# Nanobody design against the sugar-specific transcriptional regulator TrmB

Target, TrmB from unclassified Halobacteriales: MSLGNADLRSDRTRSPAAFLLDEPDACHAYAWLFRHGPATVATYVEAVGQNERQARFAVDRLHAHGLVHETGEGYETEPIHDVVEGVHVTPGVAAVMAVQLENYAVRKLVRRHGALALAQAVKCWPQIQAGTLRSRDVGAVLGIGQHDGVTATNALRAVEEYLAIDPAIEDLPRPEKPAARERGH

Starting nanobody, numbered sequentially along the chain: DVQLVESGGGLVQPGGSLRLSCAASGDIVINSTMGWYRQAPGKQRELVATIDPDGKINYADSVKGRFTISRDNAKNTVYLQMNSLRPEDTAVYYCNAVRRRLFGRPDDYWGQGTLVTVSS

Backbone model:
Amino acid sequence: MSLGNADLRSDRTRSPAAFLLDEPDACHAYAWLFRHGPATVATYVEAVGQNERQARFAVDRLHAHGLVHETGEGYETEPIHDVVEGVHVTPGVAAVMAVQLENYAVRKLVRRHGALALAQAVKCWPQIQAGTLRSRDVGAVLGIGQHDGVTATNALRAVEEYLAIDPAIEDLPRPEKPAARERGH
Amino acid sequence: DVQLVESGGGLVQPGGSLRLSCAASGDIVINSTMGWYRQAPGKQRELVATIDPDGKINYADSVKGRFTISRDNAKNTVYLQMNSLRPEDTAVYYCNAVRRRLFGRPDDYWGQGTLVTVSS
Repeated sequence: MSLGNADLRSDRTRSPAAFLLDEPDACHAYAWLFRHGPATVATYVEAVGQNERQARFAVDRLHAHGLVHETGEGYETEPIHDVVEGVHVTPGVAAVMAVQLENYAVRKLVRRHGALALAQAVKCWPQIQAGTLRSRDVGAVLGIGQHDGVTATNALRAVEEYLAIDPAIEDLPRPEKPAARERGH
Repeated sequence: DVQLVESGGGLVQPGGSLRLSCAASGDIVINSTMGWYRQAPGKQRELVATIDPDGKINYADSVKGRFTISRDNAKNTVYLQMNSLRPEDTAVYYCNAVRRRLFGRPDDYWGQGTLVTVSS
């Protein structure tokens, strides 16, 4: 059995959420289609300047996992219904996972703490926007250290337009604010 | 503000060597496809070498085996080691960065160039 066959079988048996957490290119296509779809692969490629073969591969895998469906106007996203270890993978989470494609510090964060650590940062976004959680405190909330907390916060800001349209973010559990427990100074 | 600053150009005899450097601001080098281009008087700018974020390297046929592109991500710097230089390598050498924008078309940045003259 070549790597190709093993990869195809593994790809088909992963849940949609687990697949996305492992695949930044698929996350990128999913988030883009969530915001801009329905759209063809050609429209996606033109908009982001991506290699057509890579883009088609990403969209084909989304389709294989039931994350998109084809319409007469191109691909449209399907909702993500499953969780991974209690973590909801939302369209906003996919957008944040895609930041790994352009940002070395975010890739290093994922290497140190895993994909779920970056995914969980999305639950901090409403409090960051409200000014009730500071970026310096995100790392403490997530248990990833202050520098990686700032990195995660910057990743959230890089995709704020995608977070803003994701209705599922408001349903995520809110983290307890560290400053409320560490009052002082 | 993204800035690319080339250095290391100069006058060299045929068969000699030069090392060009391109210092970049921010995290451009690690997140971009970096390239060297050259333009001789009266000619079009042409590709010399590229190195992408994953480390894949491409060379123009005219320089393959003589030039080596490399980068130091910690110093945010790209290099072009030029060996066995010939008079036809005389040109202004430009550093280029193509930074991927996450959900948009890439940004394209150029340095001001550094002159390399190869003559007896």

All structures and binding effects described here are computed predictions, not experimental measurements.

## CDR1 and CDR3

The first mutant was p.Ile30Phe/p.Pro106Asp, in the binder's CDR1 and CDR3. Its parent, the starting design, had no reliable pose, so neither old residue had known contacts. The pair produced no net change in predicted binding, and the pose stayed uncertain.

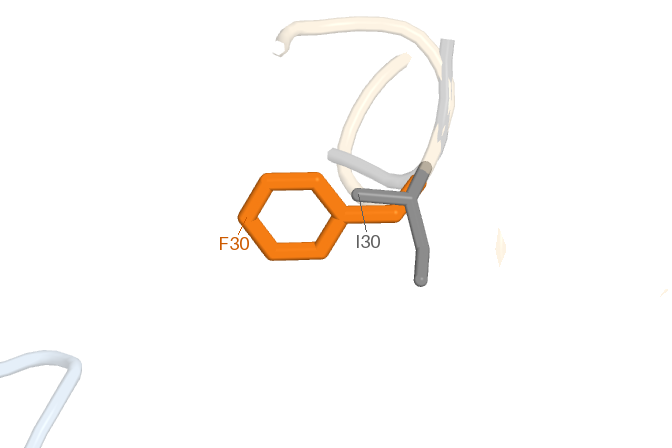
Close-up of p.Ile30Phe with the old binder laid onto the new pose, old side chain gray and new orange; target residues would be blue, but none is near enough to draw. The close-ups each come from a single predicted structure, whose polar contacts are dashed; a bond that most other predictions lack is treated as absent in the text.

For p.Arg99Asn, which removed a CDR3 charge with no known partner, predicted binding was steady. The smaller, neutral side chain did not settle the pose.

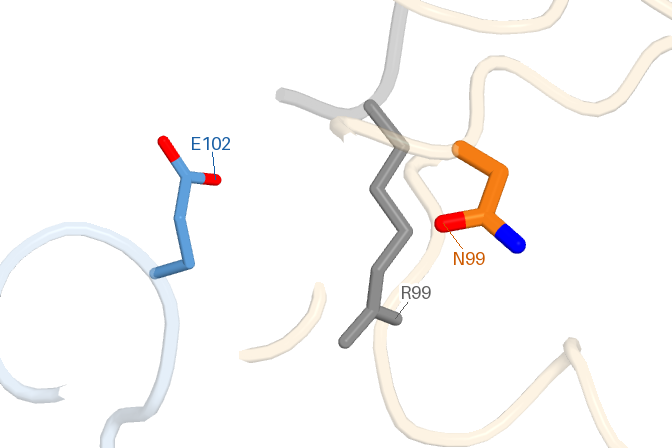
Close-up of p.Arg99Asn with target Glu102.

The mutation p.Arg99Lys kept the positive charge at the same site. Its predicted affinity was about the same as the parent's, again without a dependable pose.

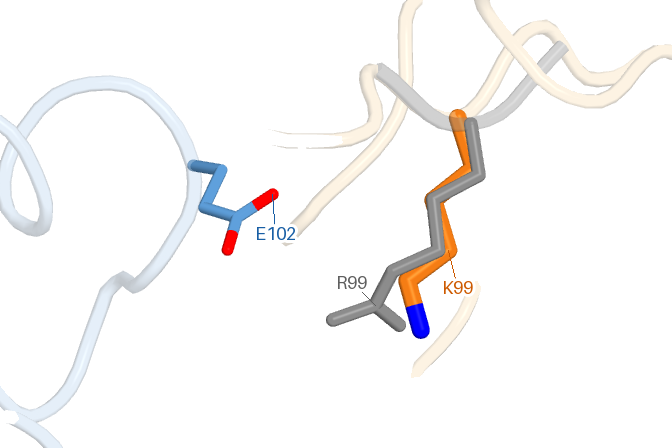
Close-up of p.Arg99Lys with target Glu102.

Next, p.Arg99Glu/p.Phe103His reversed that charge and made a CDR3 ring more polar, both at sites without assignable contacts. The model made this a likely poorer binder than the parent. With no trustworthy pose, the loss could not be explained or traced to either mutation.

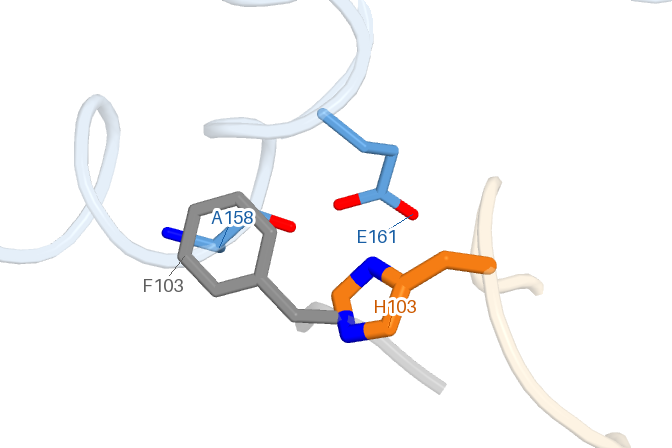
Close-up of p.Phe103His with target Ala158 and Glu161, the old binder laid onto the new pose.

With p.Arg105Phe, another CDR3 arginine of unknown contacts became aromatic. The mutant was predicted to bind much like the parent, and its placement remained unresolved. The starting design stayed the parent.

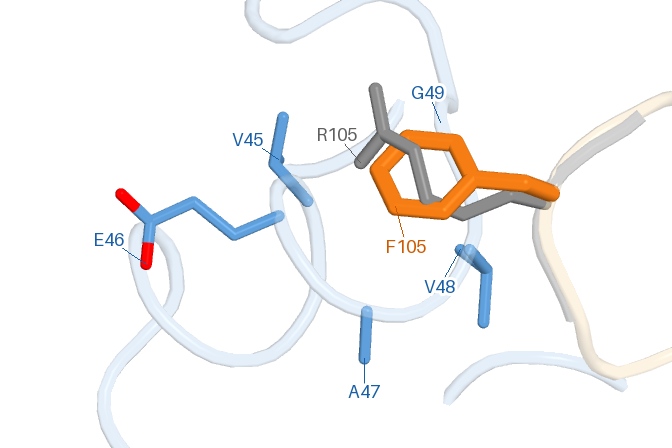
Close-up of p.Arg105Phe with target Val45 through Gly49.

## CDR2 and binder position 105

The mutant p.Pro53Asp/p.Arg105Pro took a proline out of CDR2 and put one into CDR3, where neither old residue had an established partner. Introduced into the parent, the pair produced a predicted gain in binding and was carried forward. A credible pose emerged, with binder Asp53 forming a salt bridge to target Arg107 and binder Pro105 grazing target Ala47 and Val48. Charge pairing and a stiffer CDR3 could both have helped, but neither mutation was tried alone.

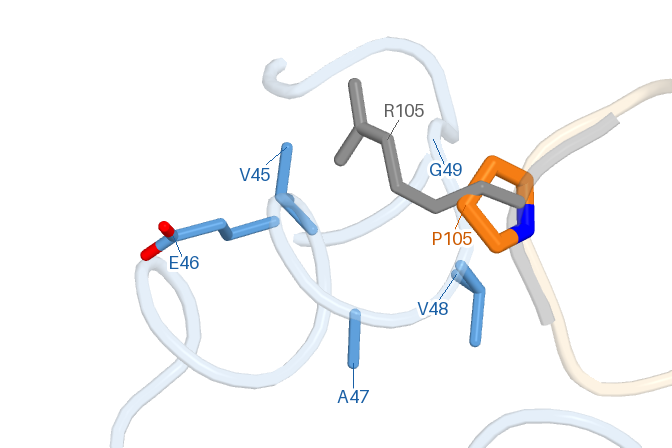
Close-up of p.Arg105Pro with target Val45 through Gly49.

The mutation p.Asp53Ile replaced the acid paired with target Arg107. Predicted binding was lower, and the parent kept Asp53. The isoleucine rested against target Tyr104 and Arg107, but this nonpolar contact apparently could not make up for the salt bridge.

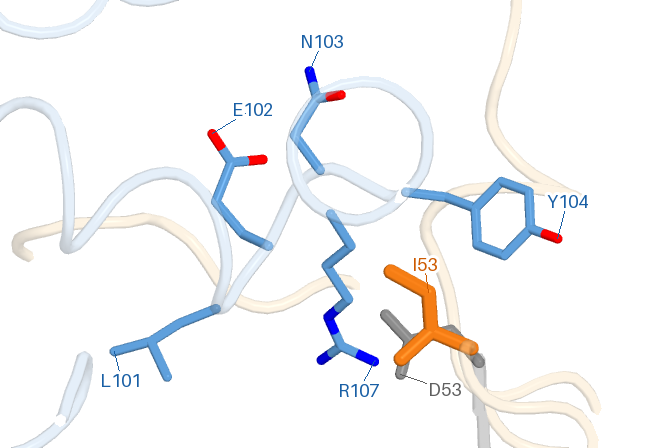
Close-up of p.Asp53Ile with target Leu101 through Tyr104 and Arg107.

Next door, p.Asp54Glu lengthened an acid that formed salt bridges with target Arg107 and Arg111, a helical turn apart. Its predicted affinity was higher than the parent's, and it was retained. Binder Glu54 kept both bridges and also lay against Arg107. The extra methylene probably let the carboxylate reach the arginines more comfortably while adding contact surface.

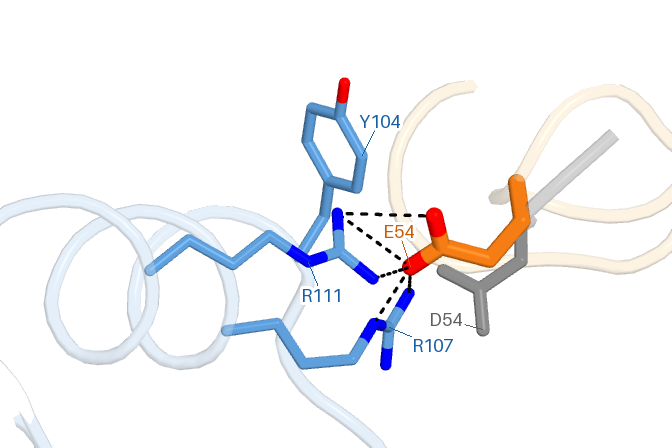
Close-up of p.Asp54Glu with target Tyr104, Arg107 and Arg111.

## Central CDR3 and CDR1

The mutation p.Gly104Glu added a side chain where the binder's glycine only brushed target Ala47 and Val48. The model rated it a likely better binder, and it became the parent. Binder Glu104 made the same faint contact and no salt bridge, but neighboring Pro105 now packed against both target residues. The benefit may have been indirect, since replacing a flexible glycine can restrict a loop's shape.

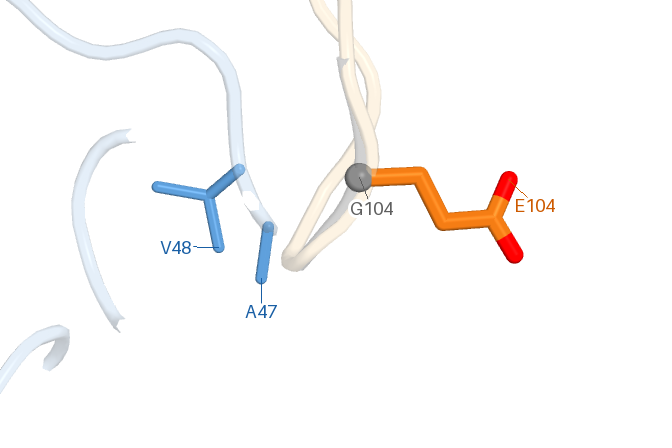
Close-up of p.Gly104Glu with target Ala47 and Val48.

With p.Phe103Met, the binder gave up a ring nestled against target His28, Ala31, Trp32 and Tyr162. The mutant was predicted to bind more loosely and was set aside. Methionine kept the three aromatic neighbors but lost Ala31, while binder Glu54 picked up packing against target Arg107. A flexible chain probably filled the aromatic site less well than a flat ring.

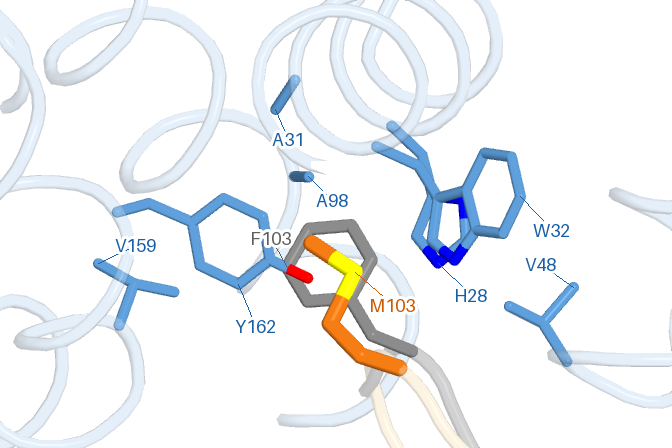
Close-up of p.Phe103Met with target residues including His28, Ala31, Trp32 and Tyr162.

The mutant p.Phe103Ile/p.Glu104Val changed the same ring together with the glutamate skimming target Ala47 and Val48. Introduced into the parent, the pair produced a large loss in predicted binding and was dropped. The pose was no longer reliable. Two adjacent β-branched residues may have fitted the site poorly or distorted the loop, though their effects could not be separated.

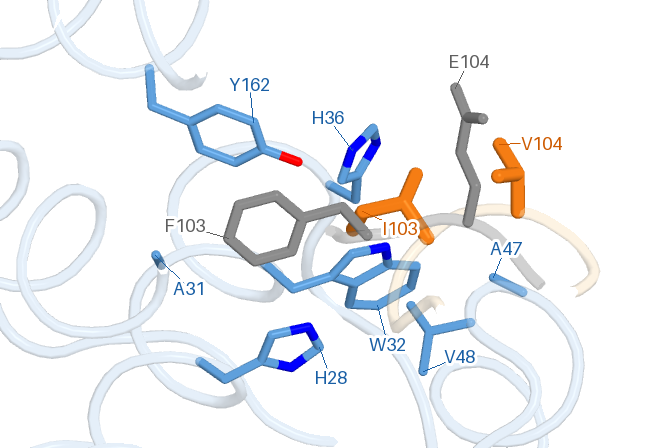
Close-up of p.Phe103Ile/p.Glu104Val laid onto the parent's pose, with target residues including His28, Trp32, Ala47, Val48 and Tyr162.

In p.Asn31Leu/p.Arg100Asn, the old CDR1 asparagine had hydrogen-bonded to the backbone of target Tyr104, and the old CDR3 arginine had lain along target Leu101 and Glu102. Predicted binding was lower, so the parent stood. Binder Leu31 made no consistent contact, Asn100 scarcely reached target Glu102, and binder Ile30 lost its packing on target Tyr104. Leucine's side chain cannot hydrogen-bond and asparagine lacks arginine's reach, so either mutation could have contributed.

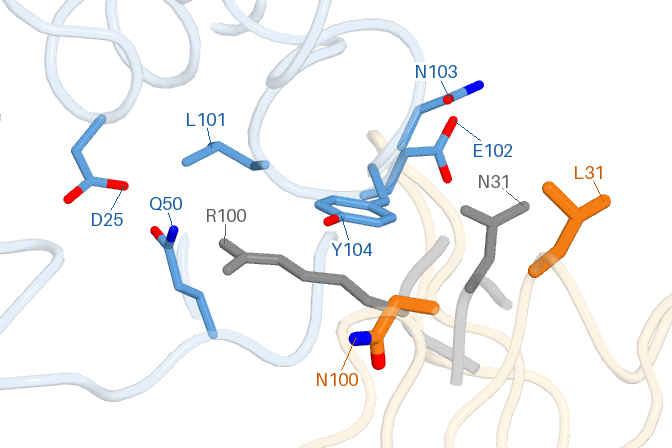
Close-up of p.Asn31Leu/p.Arg100Asn with target residues including Leu101 through Tyr104.

The mutation p.Phe103Val changed only the ring that sat against target His28, Ala31, Trp32 and Tyr162. Its predicted affinity was far lower than the parent's, and Phe103 stayed. One substitution was enough to leave the pose uncertain. Valine was probably too short to fill a site that the longer methionine had partly occupied, suggesting that the phenylalanine anchored the interface.

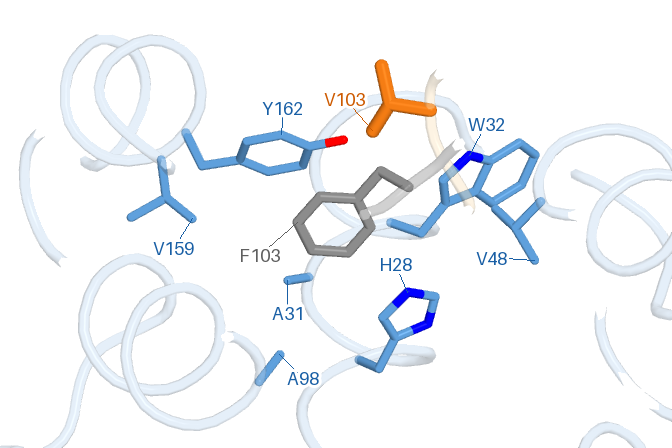
Close-up of p.Phe103Val laid onto the parent's pose, with target residues including His28, Ala31, Trp32 and Tyr162.

## CDR2 and the flanks of CDR3

The mutant p.Ile57Thr/p.Asp107Ile altered one residue in CDR2 and one in CDR3, neither in regular contact with the target. It was computed to be a likely better binder and became the parent. The new residues also lacked steady contacts, but binder Arg100 gained a hydrogen bond to the backbone of target Leu101, and binder Pro105 extended its packing to target Gly49. A shift in CDR3 might account for this, although the contacts did not show how it arose or which mutation mattered.

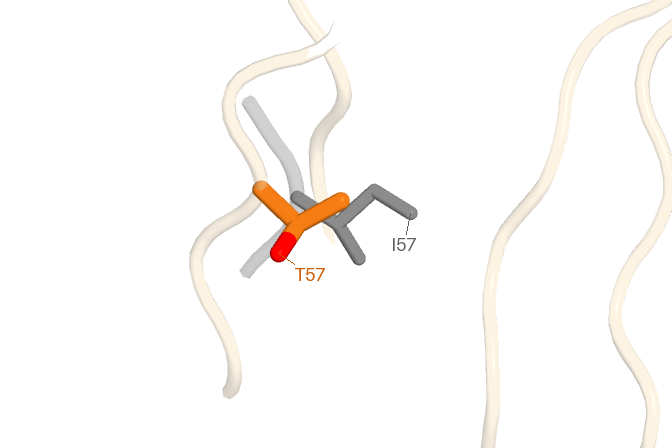
Close-up of p.Ile57Thr, with no target residue near enough to draw.

The mutant p.Asp53Asn/p.Arg100Ala removed two charges. Binder Asp53 had formed a salt bridge with target Arg107, while binder Arg100 had bonded to the backbone of target Leu101 and packed against Glu102, despite lying near the like-charged Arg107. This mutant was predicted to bind far more loosely and was discarded. Asn53 kept a hydrogen bond to target Arg107, and Ala100 made only glancing contact with target Glu102. Any relief of repulsion was apparently outweighed by the lost interactions, though neither mutation could be blamed alone.

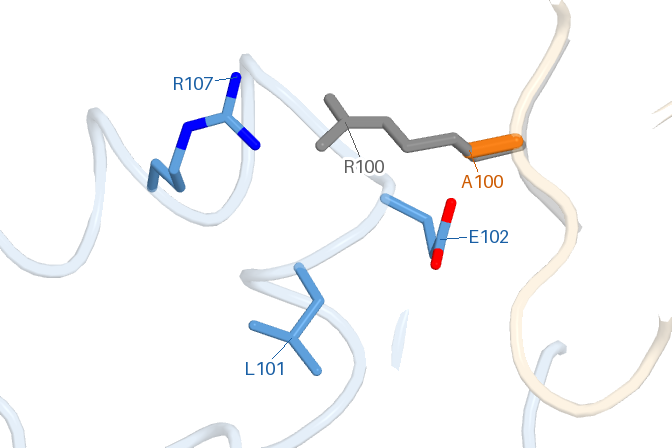
Close-up of p.Arg100Ala with target Leu101, Glu102 and Arg107.

## The whole interface

The best design carried p.Pro53Asp/p.Asp54Glu/p.Ile57Thr/p.Gly104Glu/p.Arg105Pro/p.Asp107Ile. It was predicted to bind far better than the starting nanobody, with a confidently modelled interface.

Final nanobody: DVQLVESGGGLVQPGGSLRLSCAASGDIVINSTMGWYRQAPGKQRELVATIDDEGKTNYADSVKGRFTISRDNAKNTVYLQMNSLRPEDTAVYYCNAVRRRLFEPPIDYWGQGTLVTVSS

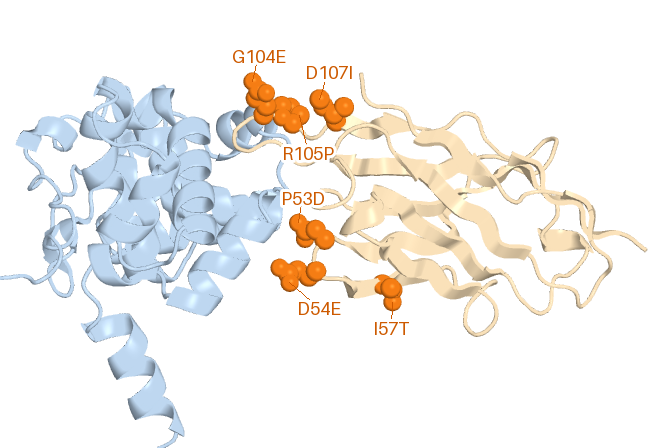
The final complex, with the target pale blue, the binder pale orange and side chains that differ from the start as orange spheres.

The predictions favored a large aromatic side chain at binder position 103, against target His28, Ala31, Trp32 and Tyr162. Beside it, binder Leu102, never varied, packed against target His28, Ala98, Val99 and Glu102 and made a backbone hydrogen bond to His28. Binder Pro105 covered target Ala47 through Gly49, and glutamate was preferred to glycine just before it.

The target's Arg107 and Arg111 favored acids in CDR2, with aspartate at 53 and the longer glutamate at 54, which also packed against target Tyr104 in the final model. Binder Ile30 and Asn31 met that tyrosine through packing and a hydrogen bond to its backbone, while the long Arg100 reached target Leu101 and Glu102. The evidence for Asn31 and Arg100, as for the retained Thr57 and Ile107, came only from paired mutations.

The predictions argued against replacing binder Phe103 with an aliphatic residue, especially a short, branched one, and against trading the Asp53 salt bridge for nonpolar packing. More tentatively, they argued against shortening Arg100 or removing the hydrogen-bonding side chain of Asn31.